# Designing a nanobody against Fur-regulated basic protein FbpA

Target, FbpA: MSEEQATKEVKAALRRFSRHELEITAEQYIRYEELKGKLVKISESDIKLMTDNQLRKFIYERDFPDEKWIR

Starting nanobody, numbered sequentially rather than by an antibody scheme: EVQLVESGGGLVQPGGSLRLSCAASGFTFYRRMTIGWVRRAPGKGEELVARIIVGDGDTYYADSVKGRFTISADISKNTAYLQMNSLRVEDTAVYYCARSLFPMDSISGFDIWGQGTLVTVSS

All structures and binding outcomes here are computed predictions, not measurements.

## Design 1: F102W

Binder F102, in the CDR3 loop, sits among target V10, L14, F17, T25, Y29 and I59. Does F102W help or hurt?

Prediction: Hurts, badly. The nanobody can no longer be placed reliably on the target. Tryptophan is also aromatic, but its double ring may be too large for this mostly hydrophobic pocket. F102 stays.

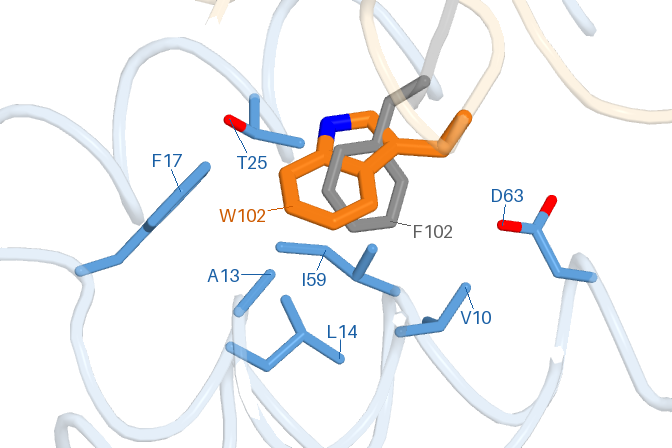
F102W, with the old side chain in gray, the new one in orange, and target residues including V10, L14, F17 and I59 in blue. Dashes in these pictures mark polar contacts in a single prediction; the text goes by what most predictions agree on, which may be fewer bonds.

## Design 2: S108M

Binder S108, in CDR3, only grazes target I24. Judge the S108M variant: does binding to the target drop?

Prediction: No, it holds steady. Methionine brushes target H20 and I24 without settling against either, so it probably buries too little surface to matter. The substitution is not kept.

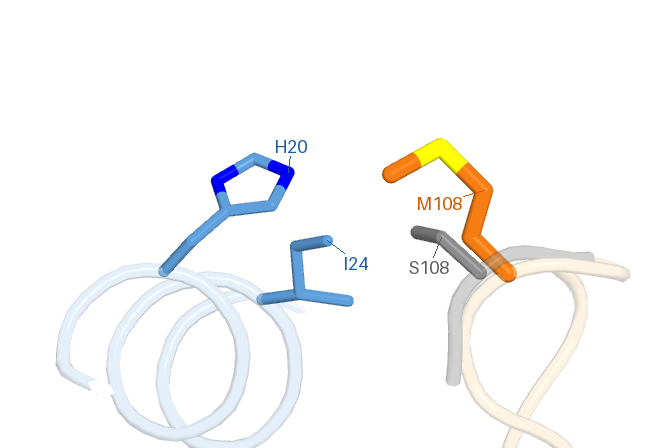
S108M beside target H20 and I24.

## Design 3: F102L

Leucine replaces the binder ring that lies against target V10, L14, F17, T25, Y29 and I59. Is the F102L variant likely to gain or lose affinity?

Prediction: Likely to lose a great deal. No dependable binding geometry emerges. Leucine is hydrophobic but smaller and not flat, which suggests that the pocket selects for shape as well as oiliness. F102 is retained.

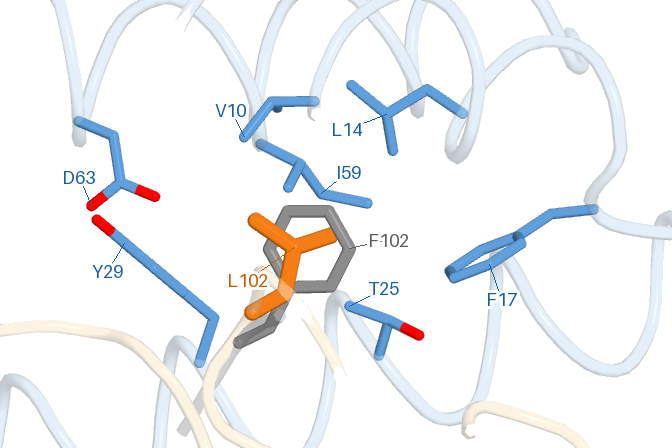
F102L among target V10, L14, F17, Y29 and I59.

## Design 4: T28Q

Binder T28, in CDR1, rests against target M1. If T28Q were made, would you call the result a stronger or weaker binder?

Prediction: Neither; comparable to before. Glutamine also rests on M1, while binder D105 loses its backbone hydrogen bond to target Q28. Either polar side chain seems adequate beside the end of the target chain, and T28 stays.

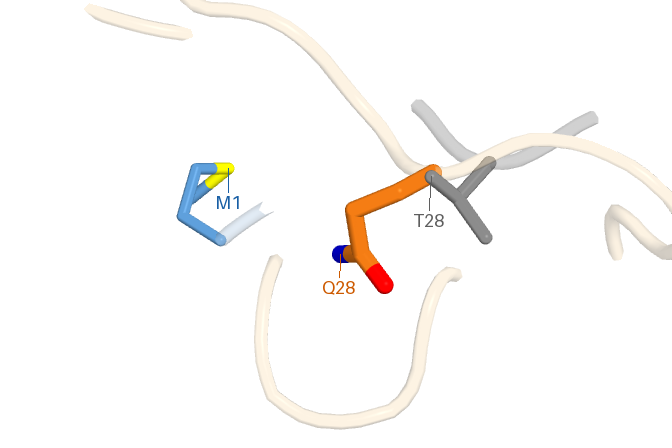
T28Q next to target M1.

## Design 5: M104E

Binder M104, in CDR3, lies against I24 and Q28 on a target helix. Is M104E a gain-of-affinity substitution?

Prediction: No, it reduces affinity. The modelled complex is too uncertain to read contacts from. A plausible cause is the cost of stripping water from a charged carboxylate where a nonpolar side chain used to fit. The starting nanobody remains the best design so far.

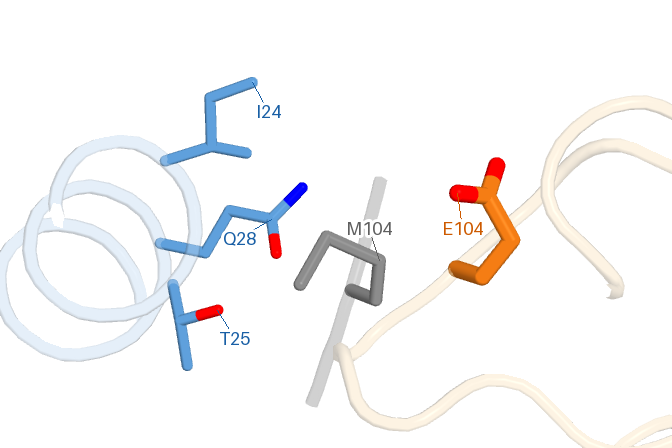
M104E with target I24, T25 and Q28.

## Design 6: R32Y

Binder R32, in CDR1, lies against target D63 and forms a salt bridge with it, but is also near the like charge of target K38. Does R32Y help or hurt?

Prediction: Neither. Tyrosine still contacts D63, and binder F102 now does too. Losing the salt bridge may roughly cancel the benefit of removing the repulsion. The substitution is set aside.

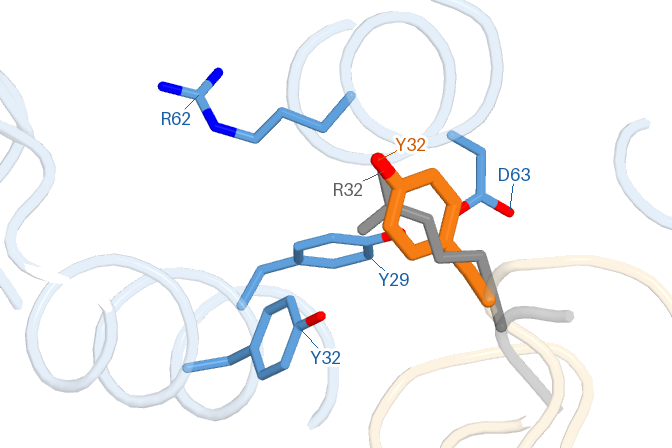
R32Y near target Y29, Y32, R62 and D63.

## Design 7: D105L

Binder D105, in CDR3, hydrogen-bonds to target Q28 through its backbone. Judge the D105L variant: does binding drop?

Prediction: No, it climbs. Leucine keeps the backbone bond and adds packing against target Q28 and R31. Elsewhere, binder R32 loses its salt bridge, and binder F102 and M104 lose contact with target Y29 and I24, respectively. Leucine may be easier than aspartate to bury beside the helix, where even polar side chains offer nonpolar stems. D105L is carried forward.

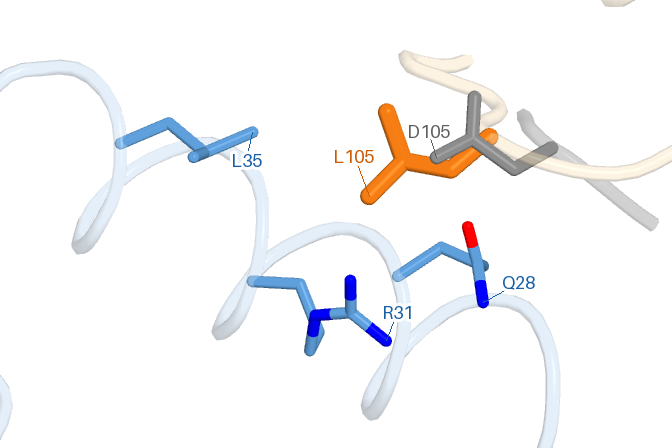
D105L alongside target Q28, R31 and L35.

## Design 8: R32N

In the best design so far, binder R32 hydrogen-bonds to target Y29, touches D63 and remains near K38. Assess R32N: is it likely to gain or lose affinity?

Prediction: Likely to gain affinity. Asparagine hydrogen-bonds to both target Y29 and D63. Binder R31 regains a salt bridge with target E3 and binder F102 meets Y29 again, though binder M104 and L105 lose some packing. Tyrosine also removed the positive charge, so the advantage probably involves the short amide's well-placed hydrogen bonds. R32N is kept.

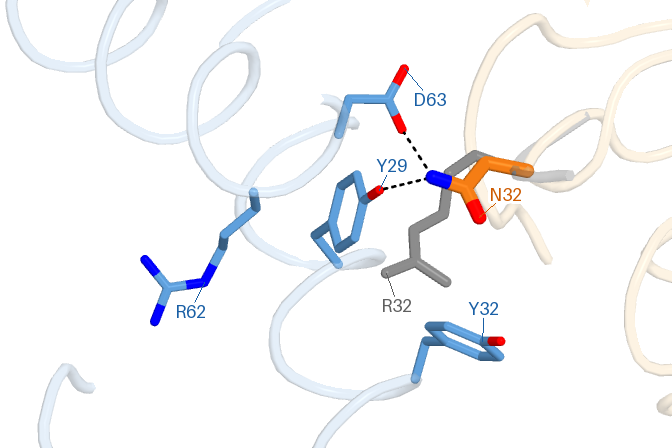
R32N with target Y29, Y32, R62 and D63.

## Design 9: L105I

Binder L105 now holds target Q28 through its backbone hydrogen bond. If L105I were made, would the binder be stronger or weaker?

Prediction: Weaker. Isoleucine keeps that bond and touches target R31, Y32 and L35, and binder S106 gains a hydrogen bond to target Q28. However, binder F102 parts from target Y29. The added contacts do not explain the decline; branching close to the backbone may strain the loop. L105 stays.

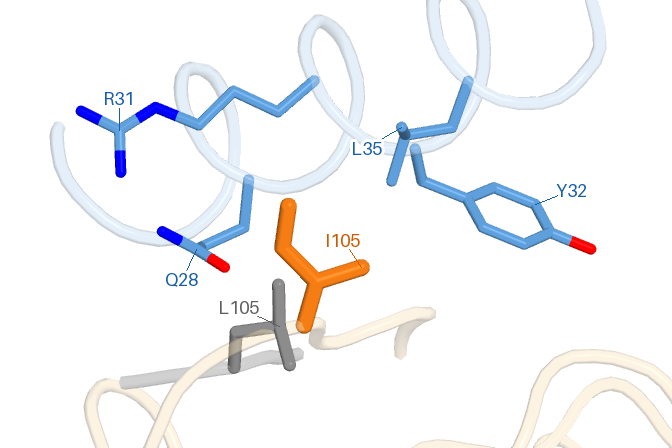
L105I beside target Q28, R31, Y32 and L35.

## Design 10: S108F

Binder S108 makes only glancing contact with target H20 and I24. Is S108F a gain-of-affinity substitution?

Prediction: No, it reduces affinity. The ring settles on target I24 and binder L105 gains packing, but binder F102 again loses target Y29. Since flexible methionine is tolerated here, the rigid ring may be nudging CDR3 out of its preferred position. S108 is retained.

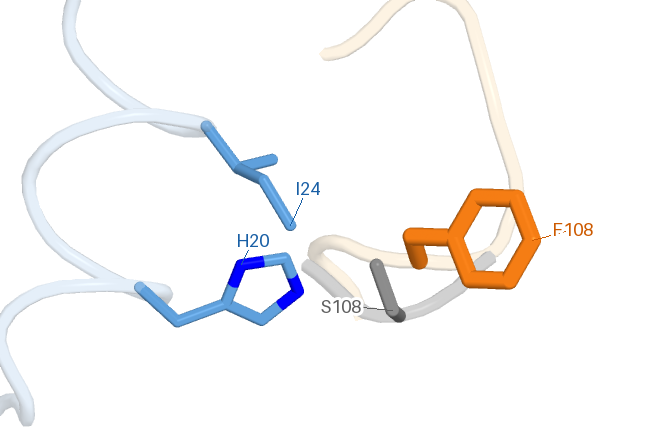
S108F next to target H20 and I24.

## Design 11: L101P

Binder L101, in CDR3, leans on target E9. Does L101P help or hurt?

Prediction: Hurts, severely. No trustworthy arrangement of the complex is found. Proline restricts the backbone and removes its amide hydrogen, which could distort the loop just before binder F102 enters its pocket. L101 stays.

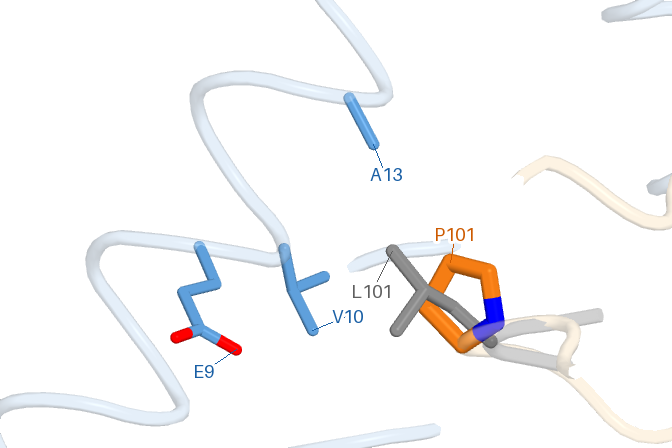
L101P near target E9, V10 and A13.

## Design 12: P103K

Binder P103, in CDR3, sits against target Y29 and Y32. Judge the P103K variant: does binding drop?

Prediction: No, it climbs. Lysine keeps both contacts and adds a backbone hydrogen bond to target Y29. Binder Y30 reaches target V10, binder F102 reaches target A13 while leaving D63, and binder N32 bonds to the D63 backbone. Binder R99 loses its salt bridge with target E9.

The gain may come from freeing the backbone to hydrogen-bond while lysine's long carbon chain still covers the tyrosines. P103K joins the best design so far.

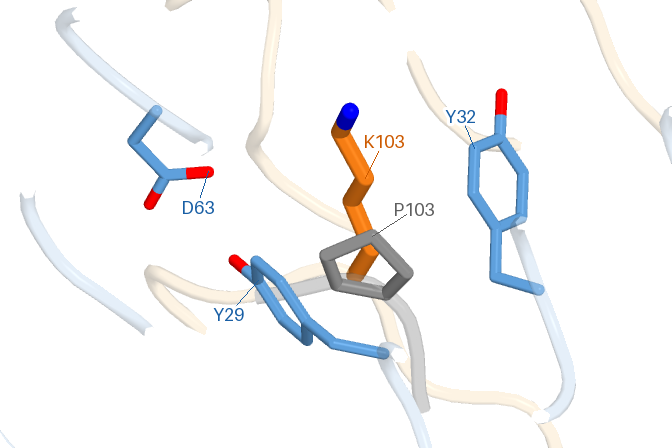
P103K with target Y29, Y32 and D63.

## Design 13: Y30K

Binder Y30, in CDR1, nestles against target M1, A6, V10 and F64. Is the Y30K variant likely to gain or lose affinity?

Prediction: Likely to lose much of its affinity. Lysine touches only M1 and A6, and binder T28 loses its hydrogen bond to the M1 backbone. The probable problem is a charge placed in a hydrophobic patch with no partner to offset it. Y30 stays.

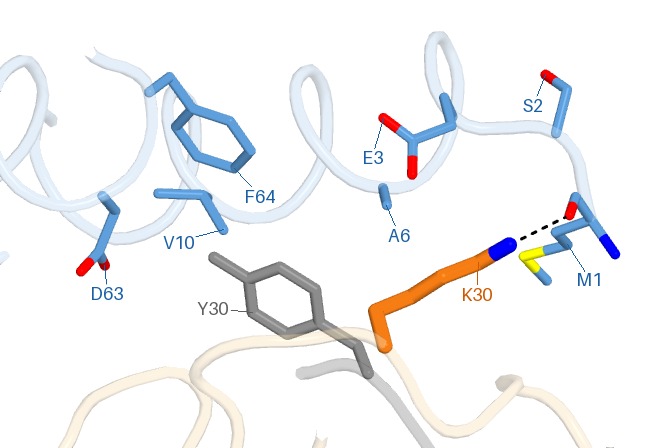
Y30K among target M1, A6, V10 and F64.

## Design 14: M104L

Binder M104 now contacts target T25 and Q28. Would you call the M104L variant a stronger or weaker binder?

Prediction: Neither; comparable to before. Leucine touches only Q28, while binder L105 gains contact with target Y32 and the backbone of binder S108 bonds to target Q28. Set beside M104E, this suggests that nonpolar character matters more here than exact shape. M104 is retained.

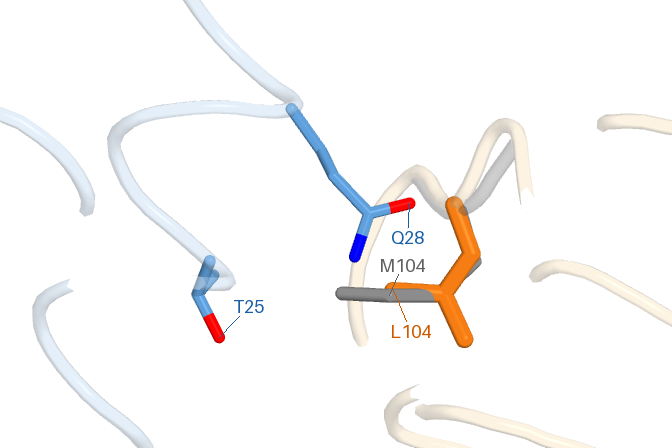
M104L beside target T25 and Q28.

## Design 15: S106I

Binder S106, in CDR3, scarcely reaches target Q28. Is S106I a gain-of-affinity substitution?

Prediction: Yes, affinity improves. Isoleucine lies against target I24 and Q28, although binder M104 loses target T25. The larger, nonpolar side chain probably covers helix surface that serine left exposed. S106I is carried forward.

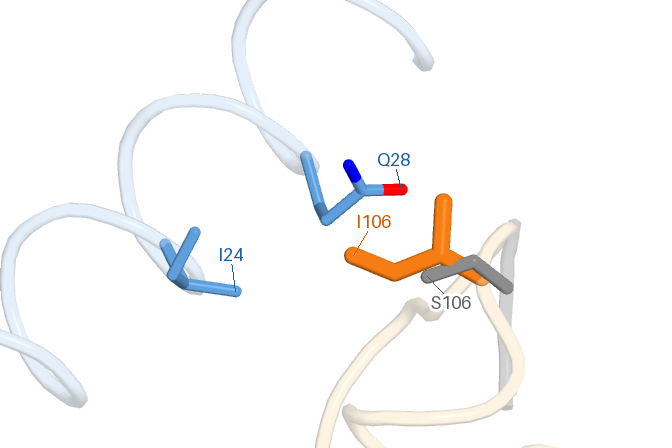
S106I with target I24 and Q28.

## Design 16: Y30M

Binder Y30 still contacts target M1, A6, V10 and F64. Does Y30M help or hurt?

Prediction: Neither. Methionine keeps only A6, and hydrogen bonds from CDR1 to target M1 and D63 are lost. In return, binder R31 meets target F64, binder K103 forms a salt bridge with D63, and binder M104 regains target T25. These shifts may balance, and the contrast with lysine suggests that avoiding charge matters more than keeping the ring. Y30 stays.

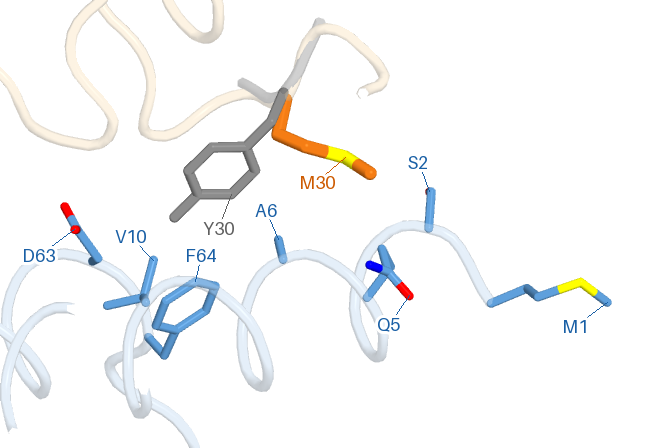
Y30M near target M1, A6, V10 and F64.

## Design 17: F102E

Binder F102 is now surrounded by target V10, A13, L14, F17, T25, Y29 and I59. Judge the F102E variant: does binding drop?

Prediction: Yes, it drops sharply. The variant has no reliable placement on the target. Glutamate would give up the ring's packing and bury a charge among mostly nonpolar residues, both probably costly. The substitution is discarded.

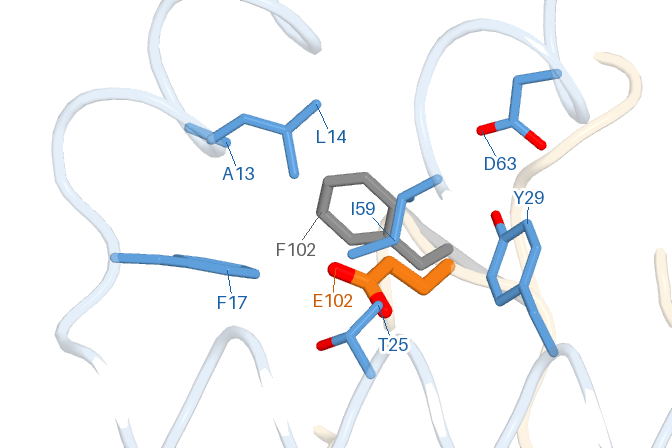
F102E laid onto the earlier design's pose, with target A13, L14, F17, T25, Y29 and I59.

## Design 18: I106Y

Binder I106 covers target I24 and Q28. Assess I106Y: is it likely to gain or lose affinity?

Prediction: Likely to lose affinity. Tyrosine still touches Q28, bonds to it through the backbone and hydrogen-bonds to target R31, but it leaves I24. Surface hydrogen bonds compete with water and may not repay the lost hydrophobic contact. I106 stays.

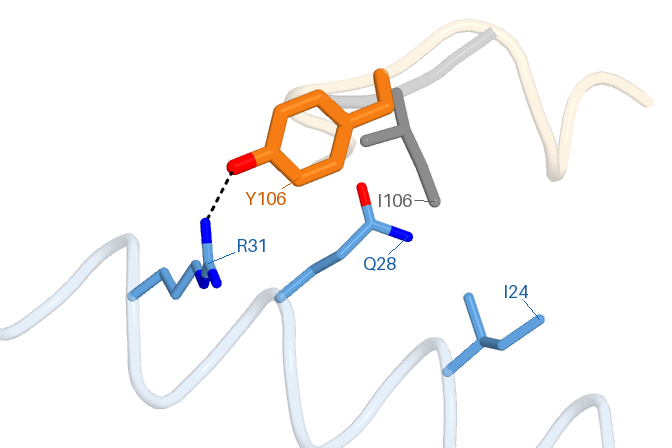
I106Y alongside target I24, Q28 and R31.

## Design 19: F102V

Binder F102 spans the pocket lined by target V10, A13, L14, F17, T25, Y29 and I59. If F102V were made, would the binder be stronger or weaker?

Prediction: Much weaker. Valine reaches only F17 and T25. Binder Y30 also loses target V10, and binder L105 and I106 lose their hold on target Q28. An underfilled pocket seems to loosen the surrounding interface. F102 is retained.

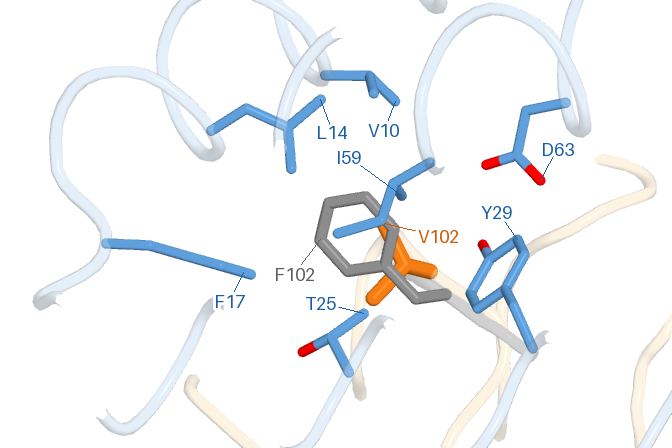
F102V among target V10, L14, F17, T25 and I59.

## The final design: R32N/P103K/D105L/S106I

The best design overall carries R32N/P103K/D105L/S106I. It is predicted to bind far better than the starting nanobody, and its interface is modelled with confidence.

Final sequence: EVQLVESGGGLVQPGGSLRLSCAASGFTFYRNMTIGWVRRAPGKGEELVARIIVGDGDTYYADSVKGRFTISADISKNTAYLQMNSLRVEDTAVYYCARSLFKMLIISGFDIWGQGTLVTVSS

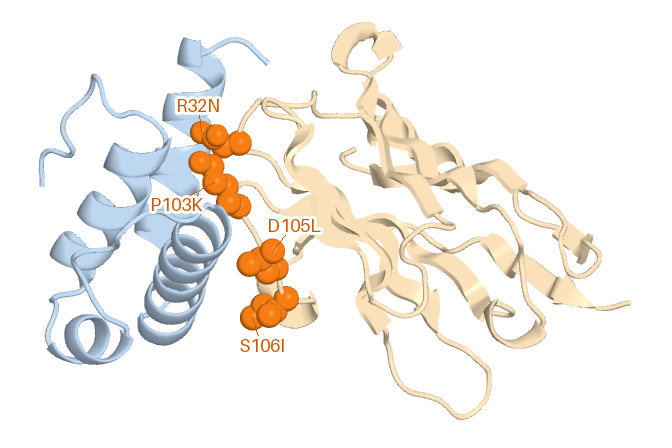
The whole final complex, with the target in pale blue, the binder in pale orange and the side chains that differ from the start as orange spheres.

## What FbpA wants from a binder

Above all, the predictions favor phenylalanine at binder position 102, filling the pocket around target V10, L14, F17 and I59. The larger, smaller and charged replacements tried all fare far worse.

Around that anchor, they favor CDR3 side chains with nonpolar surface to lay on the target's helices: leucine at 101, methionine or leucine at 104, leucine at 105, and isoleucine at 106 to reach target I24. At 103, lysine is preferred to proline, keeping contact with target Y29 and Y32 while adding a backbone hydrogen bond.

In CDR1, they favor tyrosine or methionine at 30, by the hydrophobic patch around target A6, and asparagine at 32 to hydrogen-bond with target D63. Binder R31 pairs with target E3, and CDR2 residues I53, D56 and D58 together engage target Y32 and K36, but no substitution tests these positions.

The predictions argue against lysine at binder position 30, glutamate at 102 or 104, proline at 101, isoleucine at 105, and the aromatic rings tried at 106 and 108. Extra contacts alone do not ensure better predicted binding, since several variants add them and still fall behind.